# Side-chain replacements in a minibinder against an HSP90-like ATPase domain

The starting design is a 63-residue minibinder that lays two helices against its target, a histidine kinase/HSP90-like ATPase domain-containing protein from the Bacteroidota/Chlorobiota group.

Target sequence: MGSIASPLLDVRVPRSLSALEGLIASVRSALRPAKPHAVALKNIEFGIEEIFTNMVKYNPQGSPNVDVQMVLDTGRVRVDLIDPDSNEFNPWSRPTPEITAPLEDRRPGGLGIHLVKEMLTEVGYEYDNRKSIVTLIQVIH

Starting design: SIMEKLQDLVEQYREVRRKLDEILKEKGENPEEKKKLIRETFKELYDLEKQFDRIKKEKKEKQ

Predicted complex (target, then binder):
Amino acid sequence: MGSIASPLLDVRVPRSLSALEGLIASVRSALRPAKPHAVALKNIEFGIEEIFTNMVKYNPQGSPNVDVQMVLDTGRVRVDLIDPDSNEFNPWSRPTPEITAPLEDRRPGGLGIHLVKEMLTEVGYEYDNRKSIVTLIQVIH
Amino acid sequence: SIMEKLQDLVEQYREVRRKLDEILKEKGENPEEKKKLIRETFKELYDLEKQFDRIKKEKKEKQ
């Protein structure tokens, strides 16, 4: 491990959709001194919104909190959204939606995950012993 | 540009998702109207998925 960057944000966030607005505000505030390009900030906010809401909606019986850590290193922002108690589910390995499937069989969250993967610089996923770490990476200048 | 198209699609997606979330929150005094609105909103999502597929094909062709 070669990085010594201090976190810009290291918070425990309640597993509730009501916590999203406060989380996004904290992310904006933490990034403001770095003067990120407006598009990069929007991409980070969108990615966090999508992953956090998926953790809340699809793991409602998980731990009371999700952990969010954010670091800035050499013009790259890394956000880790950490679900401390979940089944293994890599959001990035989902197939691209096919237009031939009936509408009633489609799930509403699929397009959002594919958009995050397309818009952000890099995405990642790690899983160990019930703990999921979803990683979002964005170049900000 | 392709990135501008993707950014616009993200904003459209967020708006459609917001609309769907509002529909799902409503305690139905008219459950058939709620079902109709849900189906219409899923059609909007499907149209956005088609737009995404077209944008991705365009991006591939330029690489």

Every structure and binding change here is a computational prediction, unconfirmed by measurement.

On the binder's first helix, Met3, Leu6, Leu9, Val10 and Tyr13 cover a hydrophobic patch formed by target Phe46, Leu111, Leu115 and Met119. Binder Tyr13 also hydrogen-bonds to target Glu50, while binder Arg14 and Asp21 form salt bridges with target Glu49 and Lys57, respectively. On the second helix, Phe52 joins the same patch and Lys59 pairs with target Glu118.

Each round makes replacements in the binder, starting from the best design so far.

## Round 1: Tyr13Phe, Arg14Asn and Lys43Arg

The Tyr13Phe, Arg14Asn and Lys43Arg change hurts predicted binding badly. Phe13 keeps the ring's hydrophobic contacts but has no hydroxyl for target Glu50. The short, neutral Asn14 loses the bridge to target Glu49 and only grazes target Phe46, and Arg43 hardly reaches target Leu103.

Binder Arg17 takes over the Glu49 pairing, but binder Asp21 loses its bridge. The missing polar links are a plausible cause, though their separate costs are unknown.

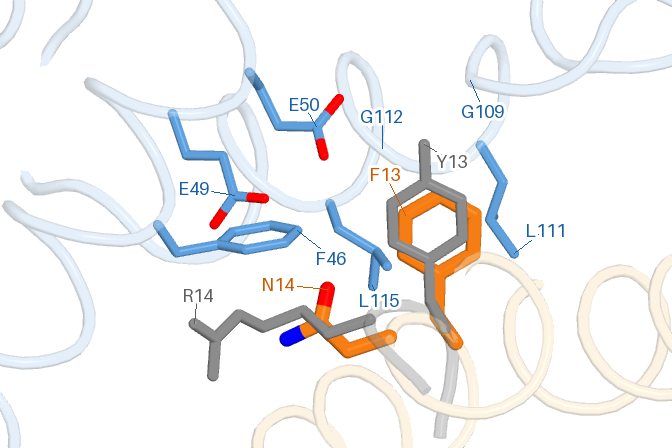
Tyr13Phe and Arg14Asn, with old side chains gray, new ones orange, and target residues including Phe46, Glu49 and Glu50 blue. Throughout, dashed lines are the polar contacts of just the one model drawn; a bond that most other predictions lack is treated as absent in the text.

## Round 2: Arg17Gln, Tyr46Ile and Glu49Asp

With Arg17Gln, Tyr46Ile and Glu49Asp in place, the target is predicted to be engaged far worse than by the starting design. Beforehand, binder Arg17 sits near the like-charged target Lys57, while binder Tyr46 and Glu49 touch target Ile99 and Leu111. The variant cannot be placed reliably, so there are no new contacts to explain the drop.

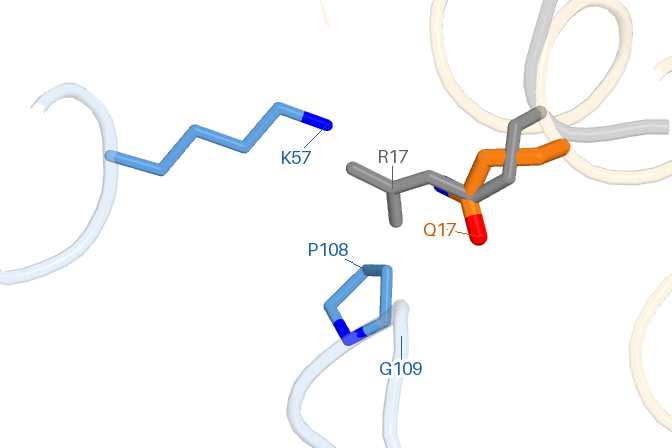
Arg17Gln beside target Lys57, Pro108 and Gly109.

## Round 3: Gln7Lys, Arg17Gln and Tyr46Leu

In the presence of Gln7Lys, Arg17Gln and Tyr46Leu, modelled binding appears greatly diminished. Lys7 adds a charge where glutamine lies against target Val39 and Met119, Gln17 removes one, and Leu46 gives up an aromatic ring. No trustworthy bound arrangement emerges, leaving the cause open.

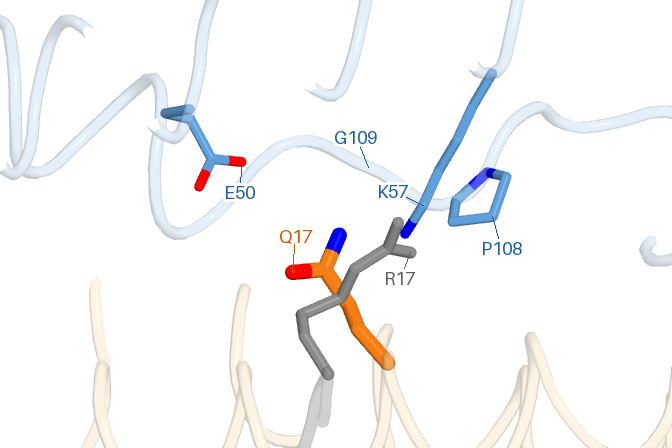
Arg17Gln with target Glu50, Lys57 and Pro108.

## Round 4: Arg14Lys and Phe52Leu

Let's talk about Arg14Lys and Phe52Leu. Together they hurt predicted binding. Lys14 keeps its charge and its contact with target Phe46, yet forms no bridge to target Glu49, perhaps for want of arginine's reach. Leu52 still meets target Leu111, His114 and Leu115 but loses Glu118. A new hydrogen bond from binder Gln7 to target Asn43 apparently cannot compensate.

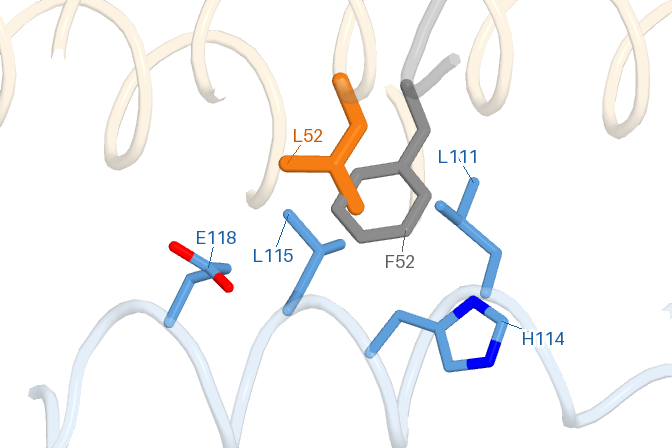
Phe52Leu among target Leu111, His114, Leu115 and Glu118.

## Round 5: Lys50Asp and Lys56Met

Summary for Lys50Asp and Lys56Met: a predicted improvement. On the second helix, Met56 settles against target Glu118, which lysine only brushes. Methionine may suit the carbon stretch of that glutamate. Position 50 has no lasting target contact before or after, although the pair's shift toward negative charge could also matter. Both replacements are carried forward.

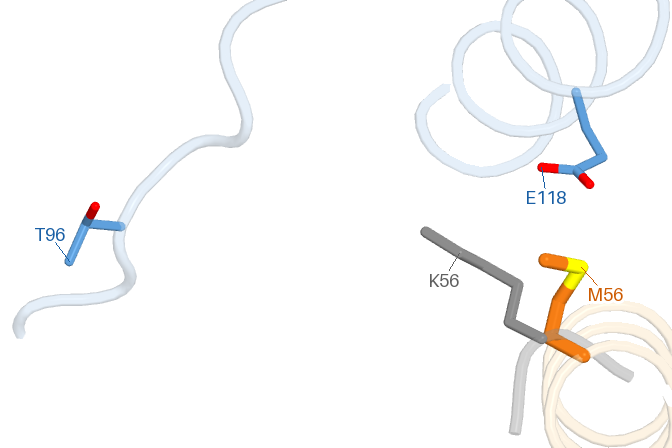
Lys56Met with target Thr96 and Glu118.

## Round 6: Gln7Glu, Tyr46Leu and Phe52Tyr

The Gln7Glu, Tyr46Leu and Phe52Tyr change hurts computed binding relative to the round 5 design. Glu7 keeps target Val39 and adds Met119. Binder position 46, which in that design rests against target Leu103 and Arg106, moves to Pro108. Tyr52 keeps its neighbours and adds target Glu118.

These contacts do not explain the loss. One possibility is that the new hydroxyl is costly to bury beside the target's leucines.

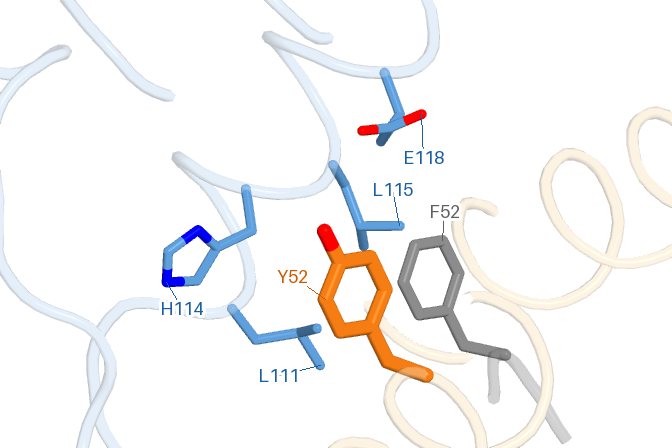
Phe52Tyr among target Leu111, His114, Leu115 and Glu118.

## Round 7: Leu6Ala, Asp21Glu and Tyr46Leu

With Leu6Ala, Asp21Glu and Tyr46Leu in place, predicted engagement is far worse than for the best design so far. Ala6 removes most of a side chain that touches target Met119, Glu21 lengthens the partner of target Lys57, and Leu46 removes the ring beside target Leu103 and Arg106. Where the variant sits is uncertain, so I cannot say which matters most.

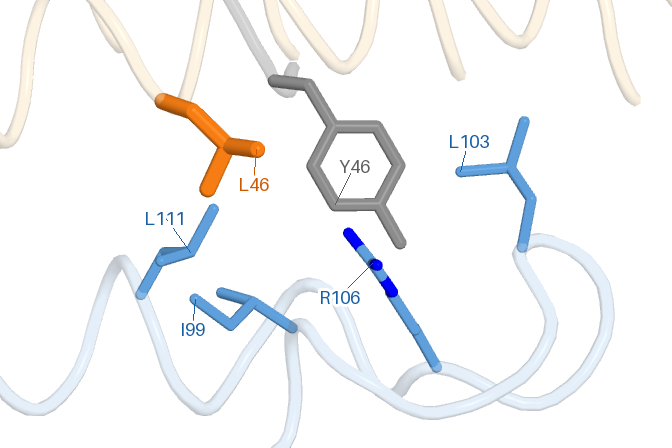
Tyr46Leu with target Ile99, Leu103, Arg106 and Leu111.

## Round 8: Val10Trp, Tyr13Leu and Lys59Tyr

In the presence of Val10Trp, Tyr13Leu and Lys59Tyr, predicted binding appears sharply diminished, with no dependable placement. Binder Val10 nestles among target Phe46, Leu115 and Met119, where tryptophan may be too bulky. Leu13 cannot supply the hydrogen bond to target Glu50, and Tyr59 has no positive charge for target Glu118. Any of these could contribute.

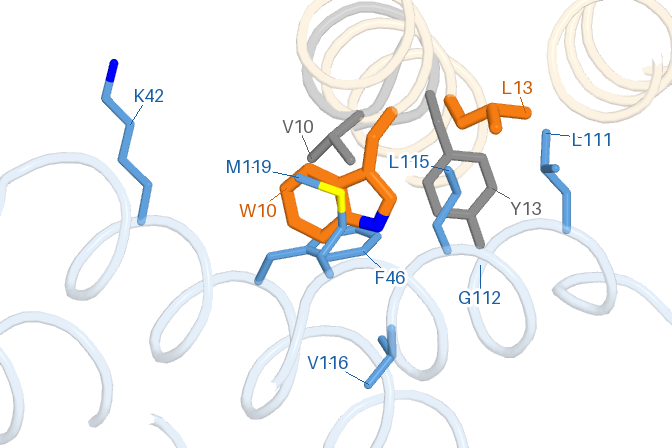
Val10Trp and Tyr13Leu laid onto the earlier design's pose, near target Phe46, Leu111, Leu115 and Met119.

## Round 9: Tyr13Phe and Arg17Lys

Let's talk about Tyr13Phe and Arg17Lys. The pair is predicted to hurt binding. In the best design so far, binder Arg17 bridges to target Glu49 and Glu50, and lysine preserves that pairing. Phe13 keeps the hydrophobic contacts but loses target Glu50, hydrogen bond included. As in round 1, the missing hydroxyl is a likely cost, although it is not tested alone.

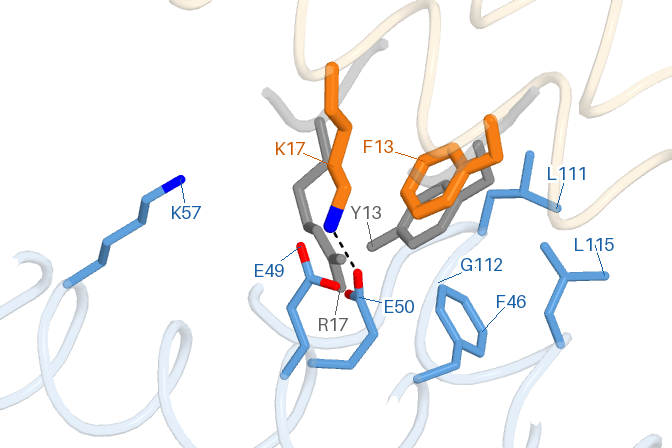
Tyr13Phe and Arg17Lys with target Phe46, Glu49, Glu50 and Lys57.

## Round 10: Tyr13His and Phe52Val

Summary for Tyr13His and Phe52Val: a large predicted setback. The original rings approach target Leu111 and Leu115 from different helices. Histidine is smaller and more polar than tyrosine, and valine is much shorter than phenylalanine, so the patch may be poorly covered. The modelled complex is too uncertain to check this.

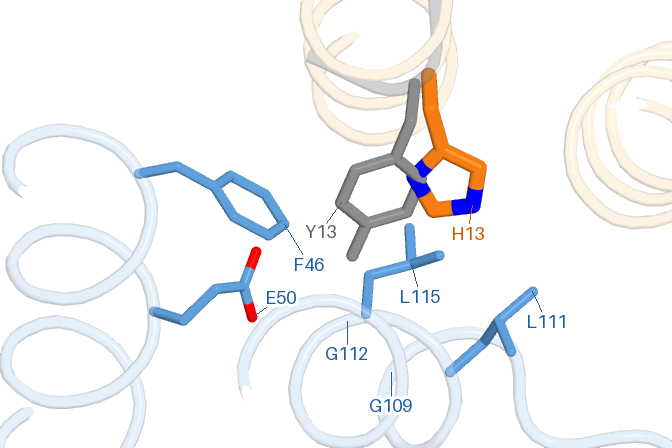
Tyr13His among target Phe46, Glu50, Leu111 and Leu115.

## Round 11: Gln7Lys, Arg17Gln and Tyr46Leu

The Gln7Lys, Arg17Gln and Tyr46Leu change, now made on the round 5 design, hurts predicted binding. This time there are contacts to read. Lys7 touches target Val39 and Met119, and Leu46 lies along target Arg106, Arg107 and Pro108. Gln17 gives up the bridges to target Glu49 and Glu50 and merely skims Lys57, which suggests that this acidic spot favors a positive partner.

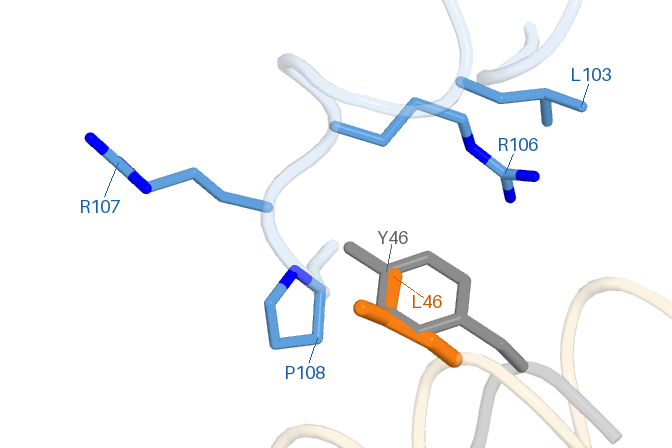
Tyr46Leu beside target Leu103, Arg106, Arg107 and Pro108.

## Round 12: Arg17Tyr, Phe42Leu and Lys59Met

With Arg17Tyr, Phe42Leu and Lys59Met in place, the target is expected to be engaged far worse than by the best design so far. Binder Phe42 has no persistent target contact here, whereas Arg17 pairs with target Glu49 and Glu50, and Lys59 with target Glu118. Losing those positive charges is a reasonable suspect, but no convincing complex is available to inspect.

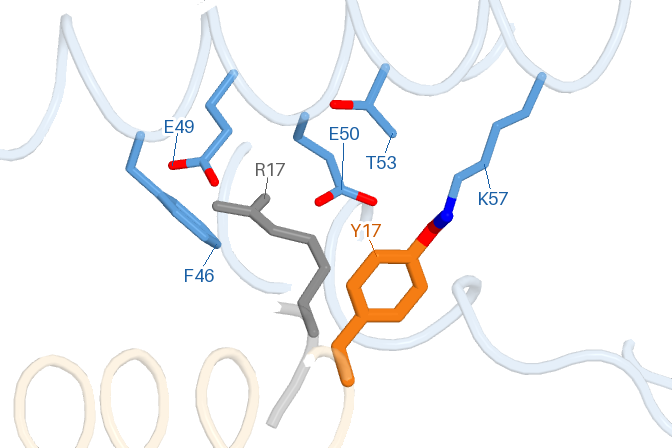
Arg17Tyr with target Glu49, Glu50, Thr53 and Lys57.

## Round 13: Arg14Tyr and Glu49Leu

In the presence of Arg14Tyr and Glu49Leu, computed binding appears much diminished, and the binder's position is unresolved. Tyr14 might still lie against target Phe46 but cannot form arginine's salt bridge with target Glu49. The binder's own Glu49 makes only glancing contact with target Leu111, so my tentative suspicion falls on position 14.

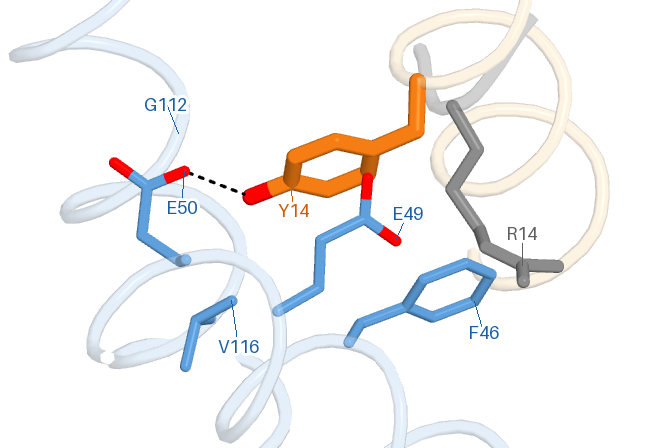
Arg14Tyr near target Phe46, Glu49 and Glu50.

## Round 14: Gln7Glu, Ile23Val and Tyr46Leu

Let's talk about Gln7Glu, Ile23Val and Tyr46Leu. Together they help predicted binding, and all three are carried forward. Glu7 stays against target Val39, and position 23 still has no regular target partner. Leu46 lets go of target Leu103 but keeps Arg106, and binder Asp50, from round 5, now forms a salt bridge with that loop arginine.

The smaller leucine may leave room for the pairing. However, round 6 also contains Glu7 and Leu46 and gains no such bridge. It differs only in having Tyr52 and Ile23, so the benefit seems to depend on context.

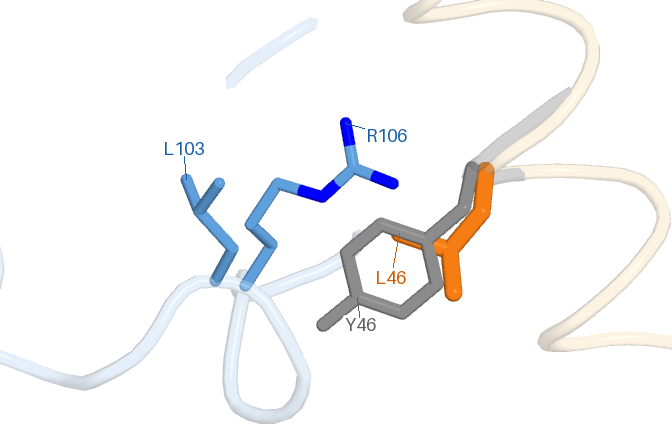
Tyr46Leu beside target Leu103 and Arg106.

## Round 15: Tyr13Trp, Leu45Phe and Leu46Met

Summary for Tyr13Trp, Leu45Phe and Leu46Met: a large predicted setback against the round 14 design. Trp13 keeps a hydrogen bond to target Glu50 and reaches target Pro108, which position 45 also continues to touch. Met46 loses target Arg106, the bridge from binder Asp50 disappears, and binder Phe42 shifts from target Pro108 to Leu103 and Arg106. The bulkier rings may disturb how the second helix sits, or methionine may simply fit less well.

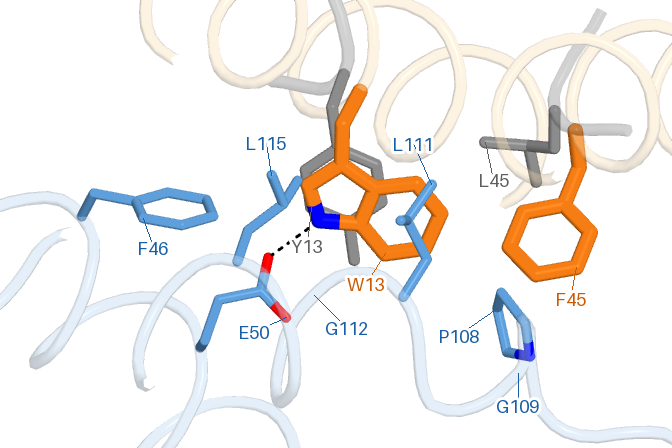
Tyr13Trp and Leu45Phe with target Phe46, Glu50, Pro108 and Leu111.

## Round 16: Tyr13Arg, Leu45Gln and Met56Ser

The Tyr13Arg, Leu45Gln and Met56Ser change severely hurts modelled binding. Arg13 forms a salt bridge with target Glu50 but loses target Leu111 and Gly112. Gln45 stays by target Pro108, while the short Ser56 no longer holds target Glu118.

Binder Asp50 loses its bridge too, and binder Arg14 gains one to target Glu45 while nearing the like-charged target Arg28. The new charge pairs seem a poor trade for the lost contacts.

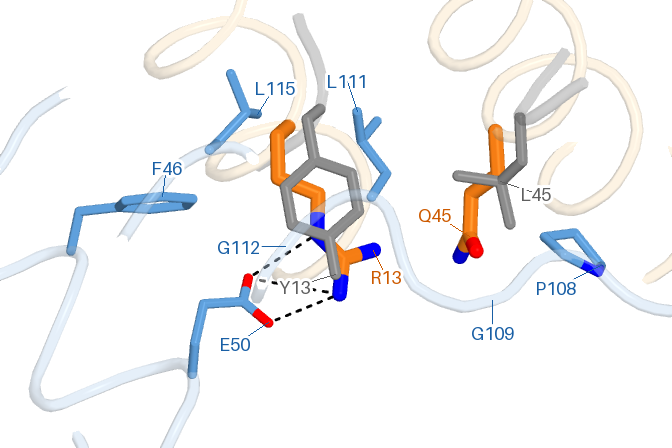
Tyr13Arg and Leu45Gln with target Phe46, Glu50, Pro108 and Leu115.

## Round 17: Phe42Tyr and Phe52Tyr

With Phe42Tyr and Phe52Tyr in place, the target is predicted to be engaged worse than by the best design so far. Tyr42 remains against target Pro108 and Tyr52 keeps all its target neighbours, but the bridge from binder Asp50 to target Arg106 is lost. The result echoes round 6 and hints that a hydroxyl at position 52 is unwelcome, although Tyr42 could share the blame.

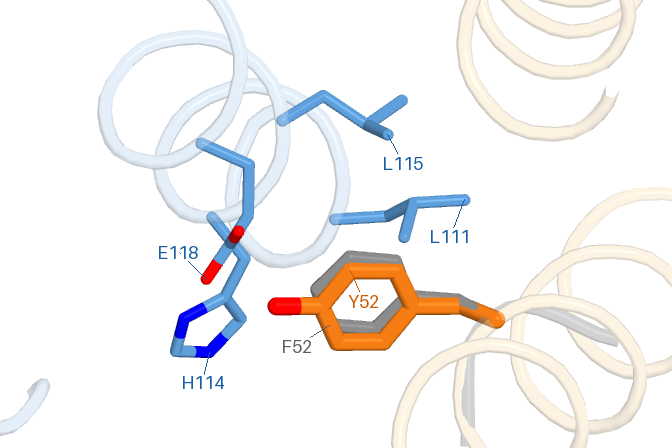
Phe52Tyr with target Leu111, His114, Leu115 and Glu118.

## The resulting design

The best design overall comes from round 14 and carries Gln7Glu, Ile23Val, Tyr46Leu, Lys50Asp and Lys56Met. It is predicted to bind far better than the start, and its interface is modelled with confidence.

Final sequence: SIMEKLEDLVEQYREVRRKLDEVLKEKGENPEEKKKLIRETFKELLDLEDQFDRIMKEKKEKQ

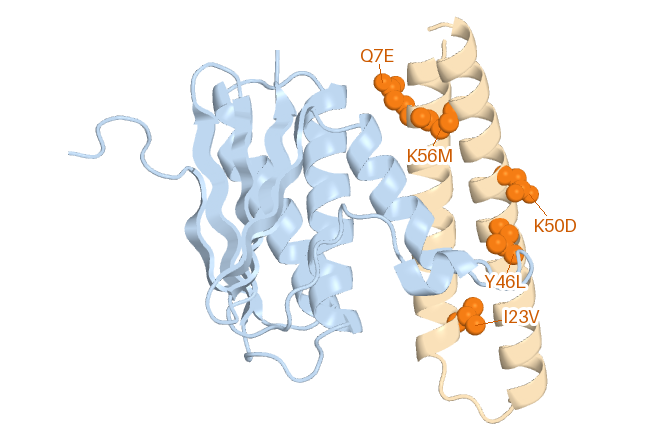
The whole final complex, with the target pale blue, the binder pale orange, and side chains that differ from the start as orange spheres.

## What this target wants from a binder

Because the replacements come in groups, preferences at single positions are inferences.

At the centre, the predictions favor hydrophobic cover for target Phe46, Leu111, Leu115 and Met119. The binder supplies a compact Val10 and aromatic Tyr13 and Phe52, supported by Met3, Leu6 and Leu9. Tyrosine seems to suit position 13 because it combines a moderately sized ring with a hydrogen bond to target Glu50.

Around that patch, they favor complementary charges: positive side chains at binder positions 14, 17 and 59 for target Glu49, Glu50 and Glu118, and aspartates at binder positions 21 and 50 for target Lys57 and Arg106. The favored second helix also offers nonpolar side chains, with Phe42 and Leu45 against target Pro108, Leu46 against target Arg106, and Met56 against target Glu118.

The predictions disfavor combinations that replace binder Tyr13 or Phe52, even with close relatives, put a bulky ring at position 10, or neutralize positions 14, 17 or 59. Variants that lose the bridge to target Arg106 also fare worse, so check what a replacement costs elsewhere before trusting a contact it adds.